The target was ribonuclease VapC from Betaproteobacteria, and the sequence used may be only one domain of it.

Target sequence: MAARSFIDTNVLVYAQASDAPTKQRAALAVLKRLYEGAEGVLSTQVLQEYCNVALKKLRLPAQQVRVQLDLYEQFEVIQVTPAIIRVGLDLHQTRSVSFYEALILASAQTAGCGVLFSEDLNTGEVIGGVRIVNPFADL

Starting binder, a 68-residue miniprotein: DDDDDDSDDDKKKKKKKRFKKLGSELFDIYVEETDIRHSNDLTDEDKKRIKELLKEADKLYKKMEKLK

Co-folded model of the target and the binder:
Amino acid sequence: MAARSFIDTNVLVYAQASDAPTKQRAALAVLKRLYEGAEGVLSTQVLQEYCNVALKKLRLPAQQVRVQLDLYEQFEVIQVTPAIIRVGLDLHQTRSVSFYEALILASAQTAGCGVLFSEDLNTGEVIGGVRIVNPFADL
Amino acid sequence: DDDDDDSDDDKKKKKKKRFKKLGSELFDIYVEETDIRHSNDLTDEDKKRIKELLKEADKLYKKMEKLK
């Protein structure tokens, strides 16, 4: 049984980071596998954070970002609801994670994901049934 | 002769499947482009190949845009 995996924003960003090809390769490998296996999950928070980075830091044209959104919407997209925000607040309070990282984790937990791919959290830690995997940790 | 998928639902399903296939091809292009740039030195041949890959990615973006 293939576990569904949640994709944090930094994975999407590194997939476009031509100045960091080793991390870019790792991000693309995760995304390609999850895309082809129909196992990837992300949230409206991830999409909006990606758009902000893609426009401001990566300087991508809006037309390209629109197609990238269409591509990423082939993954399962979780909307960040008030219920998820409250789970995130609980995680922020009890786990000493930043609020926006807690929201990512809350979205993954609420979606029933077994794995969260993220650079920003401790790899190997399990929180709320979600195992955190940093795909960049062994680079 | 006509397509065997004439219903609106079948056409939507075919377009979604084609979009997904083009997305997979786009990931393949980026993987190859990134593999080339992972090397320490880019030859003129490497730079030419990268330019070809980026043009192909642009074509895929346009095809995907039309399917939405």

Every structure and every outcome described here is a structure prediction model's opinion of the interface, computed and never measured at the bench.

## Trial 1: F19L and E65A

On the matter of F19L combined with E65A, binding was predicted to suffer. Phe19, on the binder's first helix, had lain against the target's Asp70, Leu71 and Gln74. Leu19 lost all three and offered only a backbone hydrogen bond to the target's Tyr35, a bond that binder Lys20 gave up. Glu65, on the second helix, had only brushed the target's Val67, and Ala65 touched nothing steadily. Losing the broad aromatic ring probably mattered, though the pair cannot be separated. The starting design remained the best design so far.

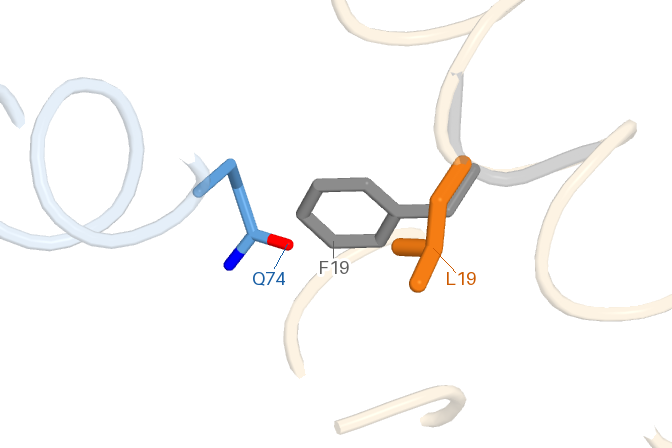
The F19L mutation, with the old side chain in gray, the new one in orange and the target's Gln74 in blue; the old binder is laid onto the new pose. Only one of the repeated predictions is pictured each time, with dashes for its possible hydrogen bonds; only those that persist from model to model count as bonds in the text.

## Trial 2: R37N

For the R37N variant, the interface with the target was modelled as binding worse than in the best design so far. Arg37, on the first helix, had hydrogen-bonded to the backbone of the target's Ser18, in a loop, and to Gln24, in a helix. Asn37 held no steady contact. Asparagine is polar too but much shorter, so reach is the likely problem. Contacts from binder Phe19, Thr34 and Tyr61 also thinned. Arg37 was kept.

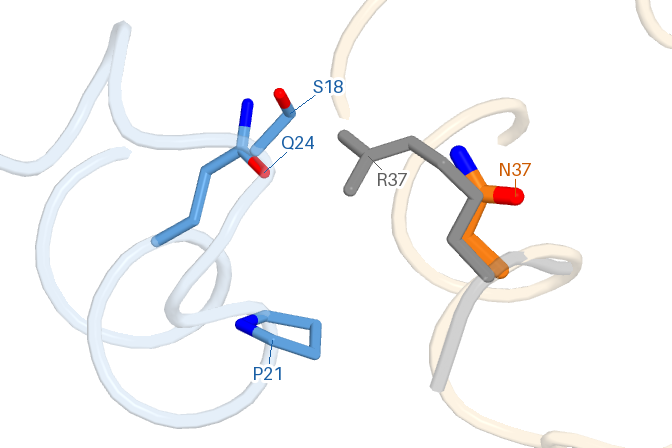
The R37N mutation, with the target's Ser18, Pro21 and Gln24.

## Trial 3: T34E and K68H

The mutant carrying T34E and K68H was predicted to bind the target far less avidly than the best design so far. Thr34, on the first helix, had packed against the target's Pro21, Gln24 and Arg25 and hydrogen-bonded to Gln24. Glu34 gained a salt bridge with Arg25 but lost Pro21 and the hydrogen bond. In the loop at the binder's end, His68 kept Lys68's contact with the target's Asp70 and added a hydrogen bond. The new polar links evidently did not compensate in the model; perhaps the larger, charged Glu34 suited its surroundings poorly. Neither mutation was tested alone, and neither was kept.

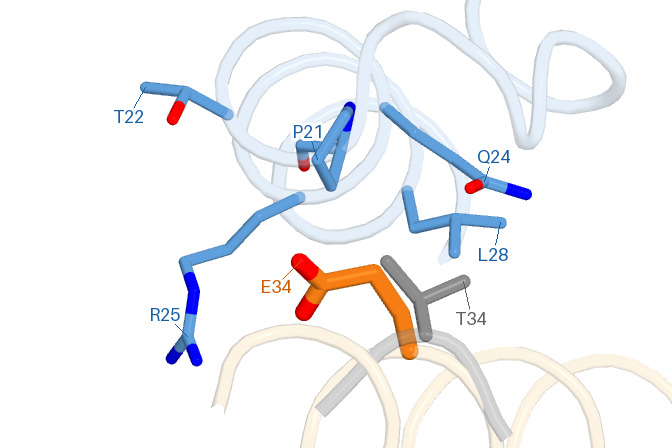
The T34E mutation, with the target's Pro21, Thr22, Gln24, Arg25 and Leu28.

## Trial 4: K66A

K66A was predicted to make the binder, relative to the best design so far, a looser one. Residue 66 lies on the second helix and had no steady target contact as either lysine or alanine. The one recorded change was indirect: binder Tyr61 lost its hydrogen bond to the target's Gln68. That may be part of the story, but the contacts do not really explain the result. Lys66 stayed.

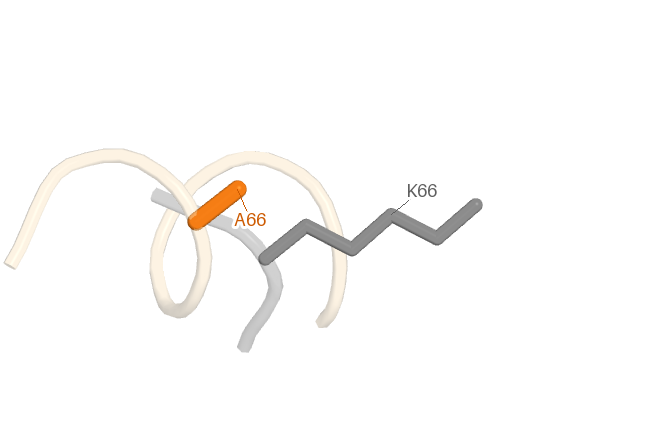
The K66A mutation, with no target residue close enough to be drawn.

## Trial 5: D8P and K20F

According to the prediction, the variant with D8P and K20F bound the target better than the best design so far. Residue 8, near the start of the first helix, had no steady target contact before or after. Farther along that helix, Lys20 had packed against the target's Tyr35 and made a backbone hydrogen bond to it, and Phe20 did both as well. An aromatic ring is a plausible partner for a tyrosine, but the contact list hardly changed, and the two mutations were not tested apart. Both were carried forward.

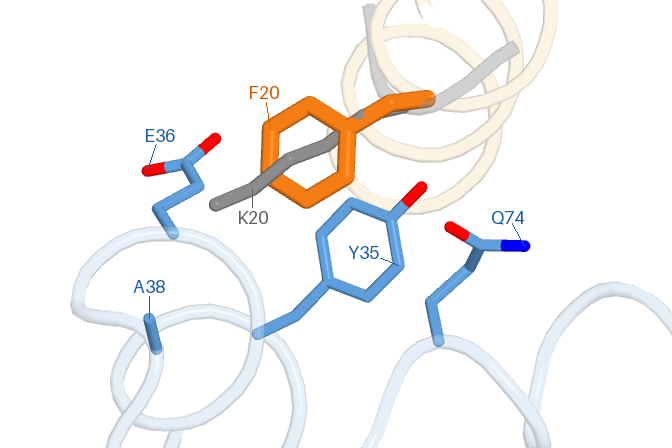
The K20F mutation, with the target's Tyr35, Glu36, Ala38 and Gln74.

## Trial 6: F20Y and Y61N

With F20Y and Y61N introduced, the predicted verdict for binding was a large impairment. Tyr20 kept Phe20's contacts with the target's Tyr35 and added side-chain hydrogen bonds to the backbone of Tyr35 and Glu36. On the second helix, Tyr61 had packed against the target's Gln64, Val67 and Gln68 and hydrogen-bonded to Gln68; Asn61 kept only Val67. Binder Met64 lost Val67 and Leu71 too. The small, non-aromatic Asn61 probably left much of this surface uncovered, though F20Y may have contributed. Phe20 and Tyr61 were both retained.

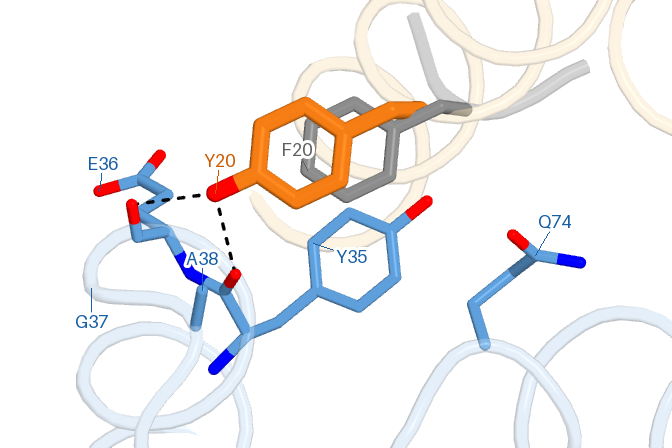
The F20Y mutation, with the target's Tyr35, Glu36, Gly37, Ala38 and Gln74.

## Trial 7: T34A

On the matter of T34A, binding was predicted to improve over the best design so far. By this stage Thr34 packed against the target's Pro21, Gln24, Arg25 and Leu28. Ala34 kept only Gln24 and Arg25, yet neighbors on the binder gained: Ser24 met Glu36, Val31 met Leu28 and Arg37 met Pro21. A smaller, nonpolar side chain may have let the surrounding residues settle closer. As the only change, T34A earned the gain itself, and it joined D8P and K20F in the best design so far.

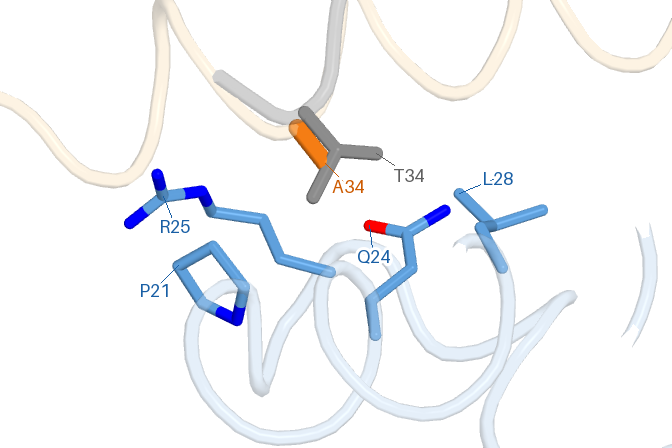
The T34A mutation, with the target's Pro21, Gln24, Arg25 and Leu28.

## Trial 8: F19G

For the F19G variant, the interface with the target was expected to bind worse. Phe19 had again covered the target's Asp70, Leu71 and Gln74. Gly19, with no side chain, merely grazed Tyr35 and Gln74. Binder Met64 picked up Asp70, but Ser24, Val31 and Tyr61 each lost a contact. The missing bulk is the likely cause. Phe19 was restored.

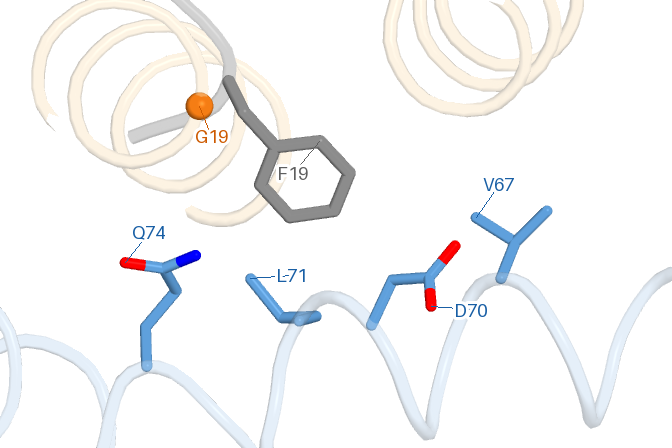
The F19G mutation, with the target's Val67, Asp70, Leu71 and Gln74.

## Trial 9: F20Y and F27Y

The mutant with F20Y and F27Y was predicted to bind the target less avidly than the best design so far. Tyr20 kept the contacts with the target's Tyr35 and added a hydrogen bond to the backbone of Glu36. Tyr27, on the same helix, held everything Phe27 had touched, namely Leu31, Lys32, Tyr35 and Leu71, and added Leu28. The only listed loss was the packing of binder Ser24 on Glu36. The contacts therefore do not account for the decline, and the pair leaves the blame open. Both phenylalanines stayed.

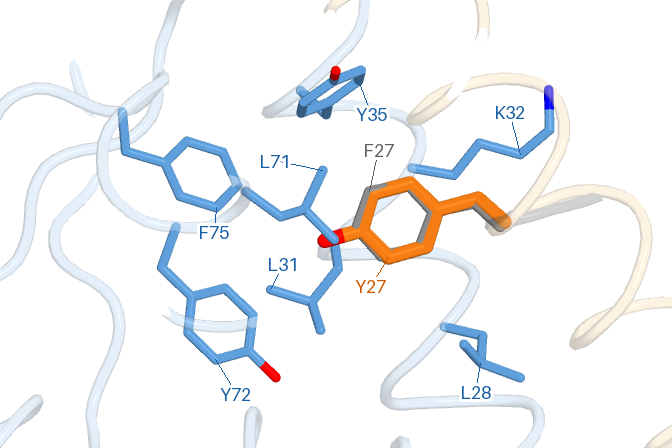
The F27Y mutation, with the target's Leu28, Leu31, Lys32, Tyr35, Leu71, Tyr72 and Phe75.

## Trial 10: F19Y

F19Y was predicted to make the binder, relative to the best design so far, a looser one. Tyr19 kept the target's Gln74 but lost Asp70 and Leu71. Binder Phe20 gained Glu36, while Tyr61 lost its packing on Gln64 and its hydrogen bond to Gln68. Tyrosine preserves the ring and adds a polar hydroxyl, which may be unwelcome beside a nonpolar residue such as Leu71. Phe19 remained.

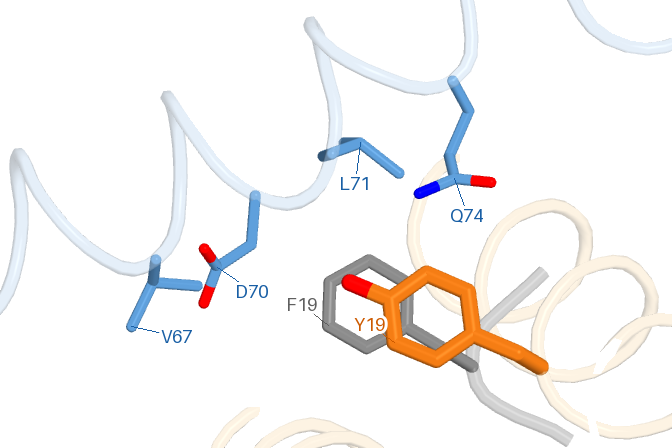
The F19Y mutation, with the target's Val67, Asp70, Leu71 and Gln74.

## Trial 11: F20H

According to the prediction, the F20H variant bound the target about as well as the best design so far. His20 preserved both the packing on the target's Tyr35 and the backbone hydrogen bond to it. Only binder Ser24's packing on Glu36 disappeared. Histidine is also a flat aromatic, which may be why it served. With no gain predicted, Phe20 was kept.

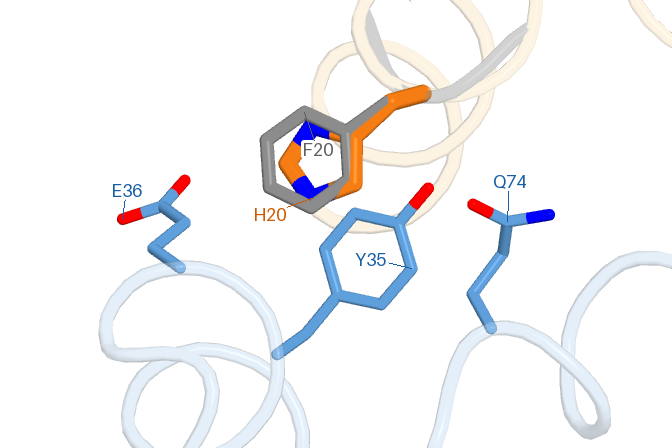
The F20H mutation, with the target's Tyr35, Glu36 and Gln74.

## Trial 12: K48A

With K48A introduced, the predicted verdict for binding was essentially no change. Residue 48, on the second helix, had no steady target contact as lysine and none as alanine. Removing a long, charged side chain that does not meet the target would plausibly matter little. Lys48 stayed in the best design so far.

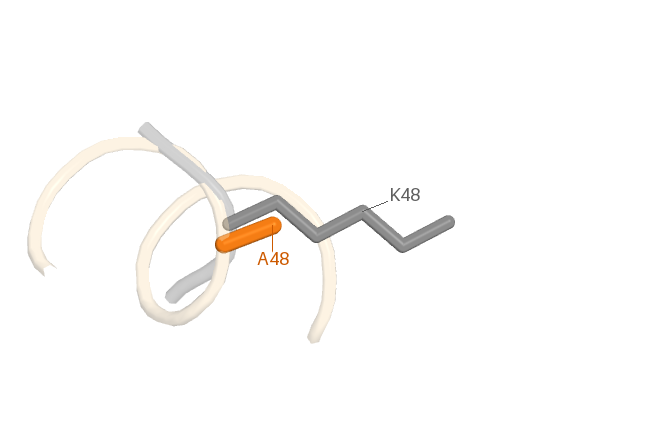
The K48A mutation, with no target residue close enough to be drawn.

## Trial 13: V31L and H38M

On the matter of V31L combined with H38M, binding was predicted to improve on the best design so far. Both residues lie on the first helix. Val31 had packed against the target's Leu28; the longer Leu31 reached Arg25 as well. His38 had hydrogen-bonded to the target's Thr22 and Arg25 while packing on both. Met38 gave up the hydrogen bonds but kept the packing and added Pro21. Greater nonpolar contact may outweigh the lost polar links, although the two contributions were not separated. Both mutations were carried forward.

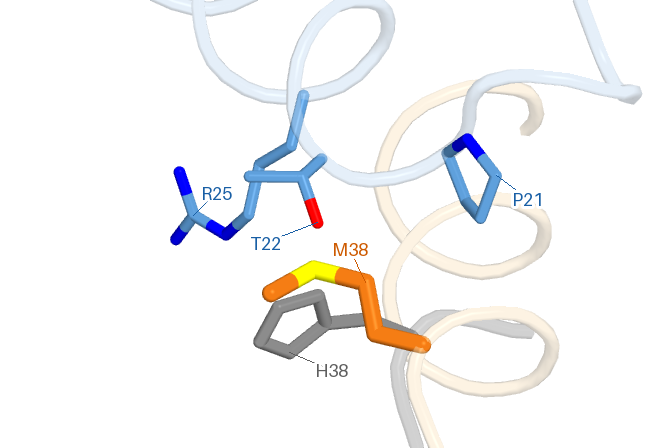
The H38M mutation, with the target's Pro21, Thr22 and Arg25.

## Trial 14: F19M and A34G

For the variant with F19M and A34G, the interface with the target was modelled as binding far worse. Met19 kept the target's Gln74 and made a backbone hydrogen bond to Tyr35, but lost Asp70 and Leu71. Gly34 only skimmed Pro21 and Gln24, where Ala34 had packed on Gln24 and Arg25. Binder Phe27 and Met64 also lost Leu71. Contact shrank at both sites, a likely reason for the drop, but their shares are unknown. Phe19 and Ala34 were retained.

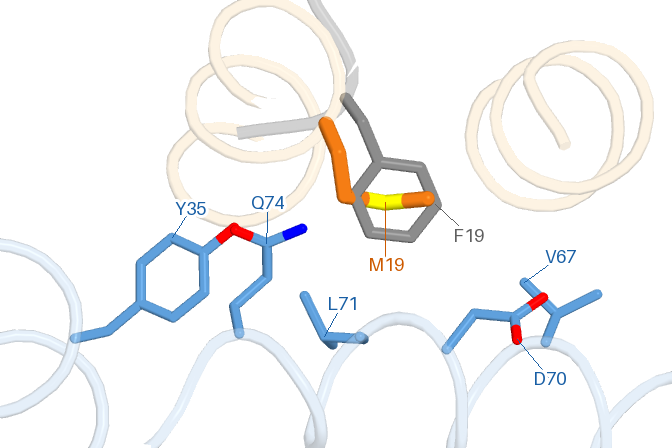
The F19M mutation, with the target's Tyr35, Val67, Asp70, Leu71 and Gln74.

## Trial 15: L26M and F27Y

The mutant with L26M and F27Y was expected to bind the target about as avidly as the best design so far. Leu26, on the first helix, had just grazed the target's Leu71; Met26 did little more, touching Val67 too. Tyr27 kept Leu28, Leu31, Lys32 and Tyr35 but lost Leu71. Elsewhere, binder Tyr30 gained packing and a hydrogen bond with Gln68, while Phe19, Leu31 and Tyr61 each lost a packing contact. These gains and losses may roughly cancel. Neither mutation was adopted.

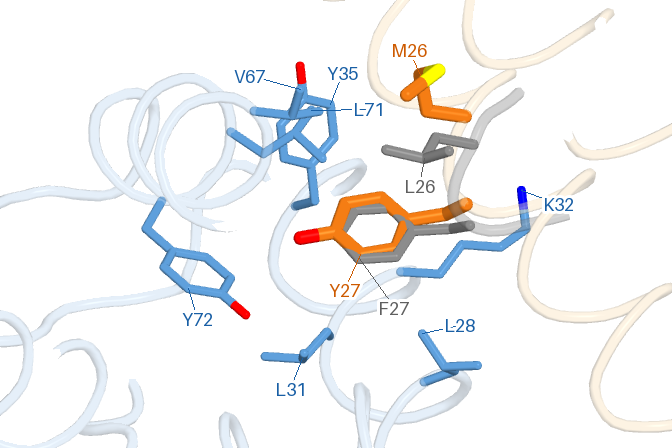
The L26M and F27Y mutations, with the target's Leu28, Leu31, Lys32, Tyr35, Val67, Leu71 and Tyr72.

## Trial 16: E65D and K68L

E65D with K68L was predicted to make the binder neither noticeably tighter nor looser than the best design so far. Glu65 had hydrogen-bonded to the target's Gln63 and packed on Gln63 and Val67. Asp65, shorter but equally charged, kept the hydrogen bond and Val67. Leu68 only skimmed Asp70 and Gln74, where Lys68 had packed on Asp70. The preserved hydrogen bond may have helped to hold binding level. Glu65 and Lys68 stayed.

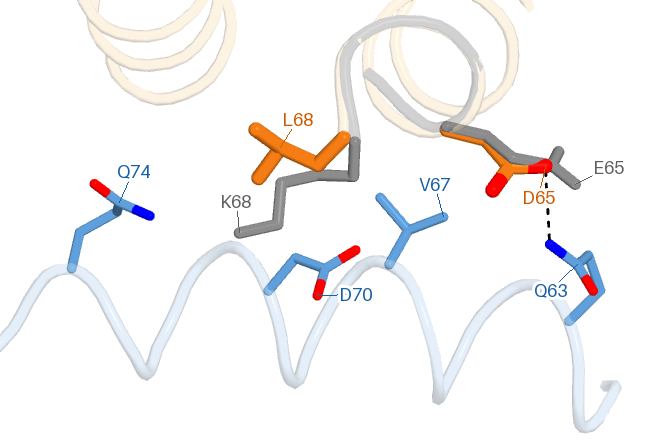
The E65D and K68L mutations, with the target's Gln63, Val67, Asp70 and Gln74.

## The best design

The best design overall was the one reached with V31L and H38M. It carries D8P, K20F, V31L, T34A and H38M, and was predicted to bind far better than the starting design.

Final binder sequence: DDDDDDSPDDKKKKKKKRFFKLGSELFDIYLEEADIRMSNDLTDEDKKRIKELLKEADKLYKKMEKLK

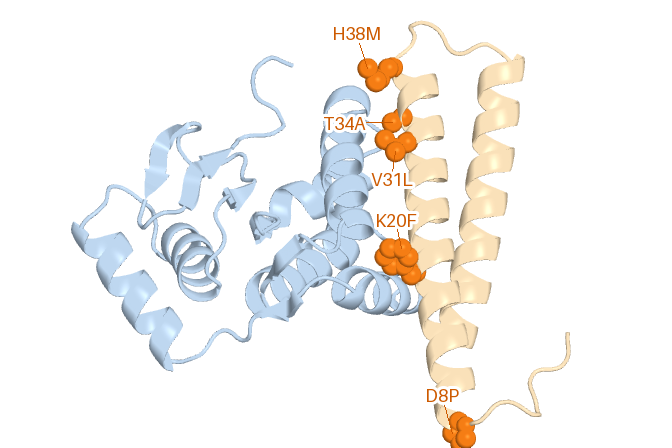
The whole final complex, with the target in pale blue, the binder in pale orange and the side chains that differ from the start as orange spheres.

## What this target wants from a binder

The predictions favor a first helix that supplies most of the contact, with support from the second. Position 19 calls most clearly for phenylalanine, set against the target's Asp70, Leu71 and Gln74. Glycine and tyrosine each lost ground alone, and leucine and methionine did so in pairs.

Position 34 favors a small, nonpolar residue. Alanine beat threonine in a direct test; glutamate and glycine fared badly, but only alongside other mutations. Position 37 favors arginine, long enough to reach Ser18, where asparagine was not.

Positions 31 and 38 appear to reward the longer nonpolar side chains of leucine and methionine near Arg25, Leu28 and Pro21, though they were tested only together. At position 20, facing Tyr35, phenylalanine and histidine looked equivalent, while tyrosine appeared only in losing pairs. Position 27 favors an aromatic; tyrosine passed in one pair and not in another.

On the second helix, Tyr61 seems worth keeping for Gln64, Val67 and Gln68, though its replacement was never isolated. Lys66 is also best left alone, for reasons the contacts do not reveal, whereas Lys48 looks free to change.

What to avoid, on these predictions, is trimming the side chains that cover the target, or trading packing for new polar links: several mutants gained hydrogen bonds or a salt bridge and were still predicted to bind worse.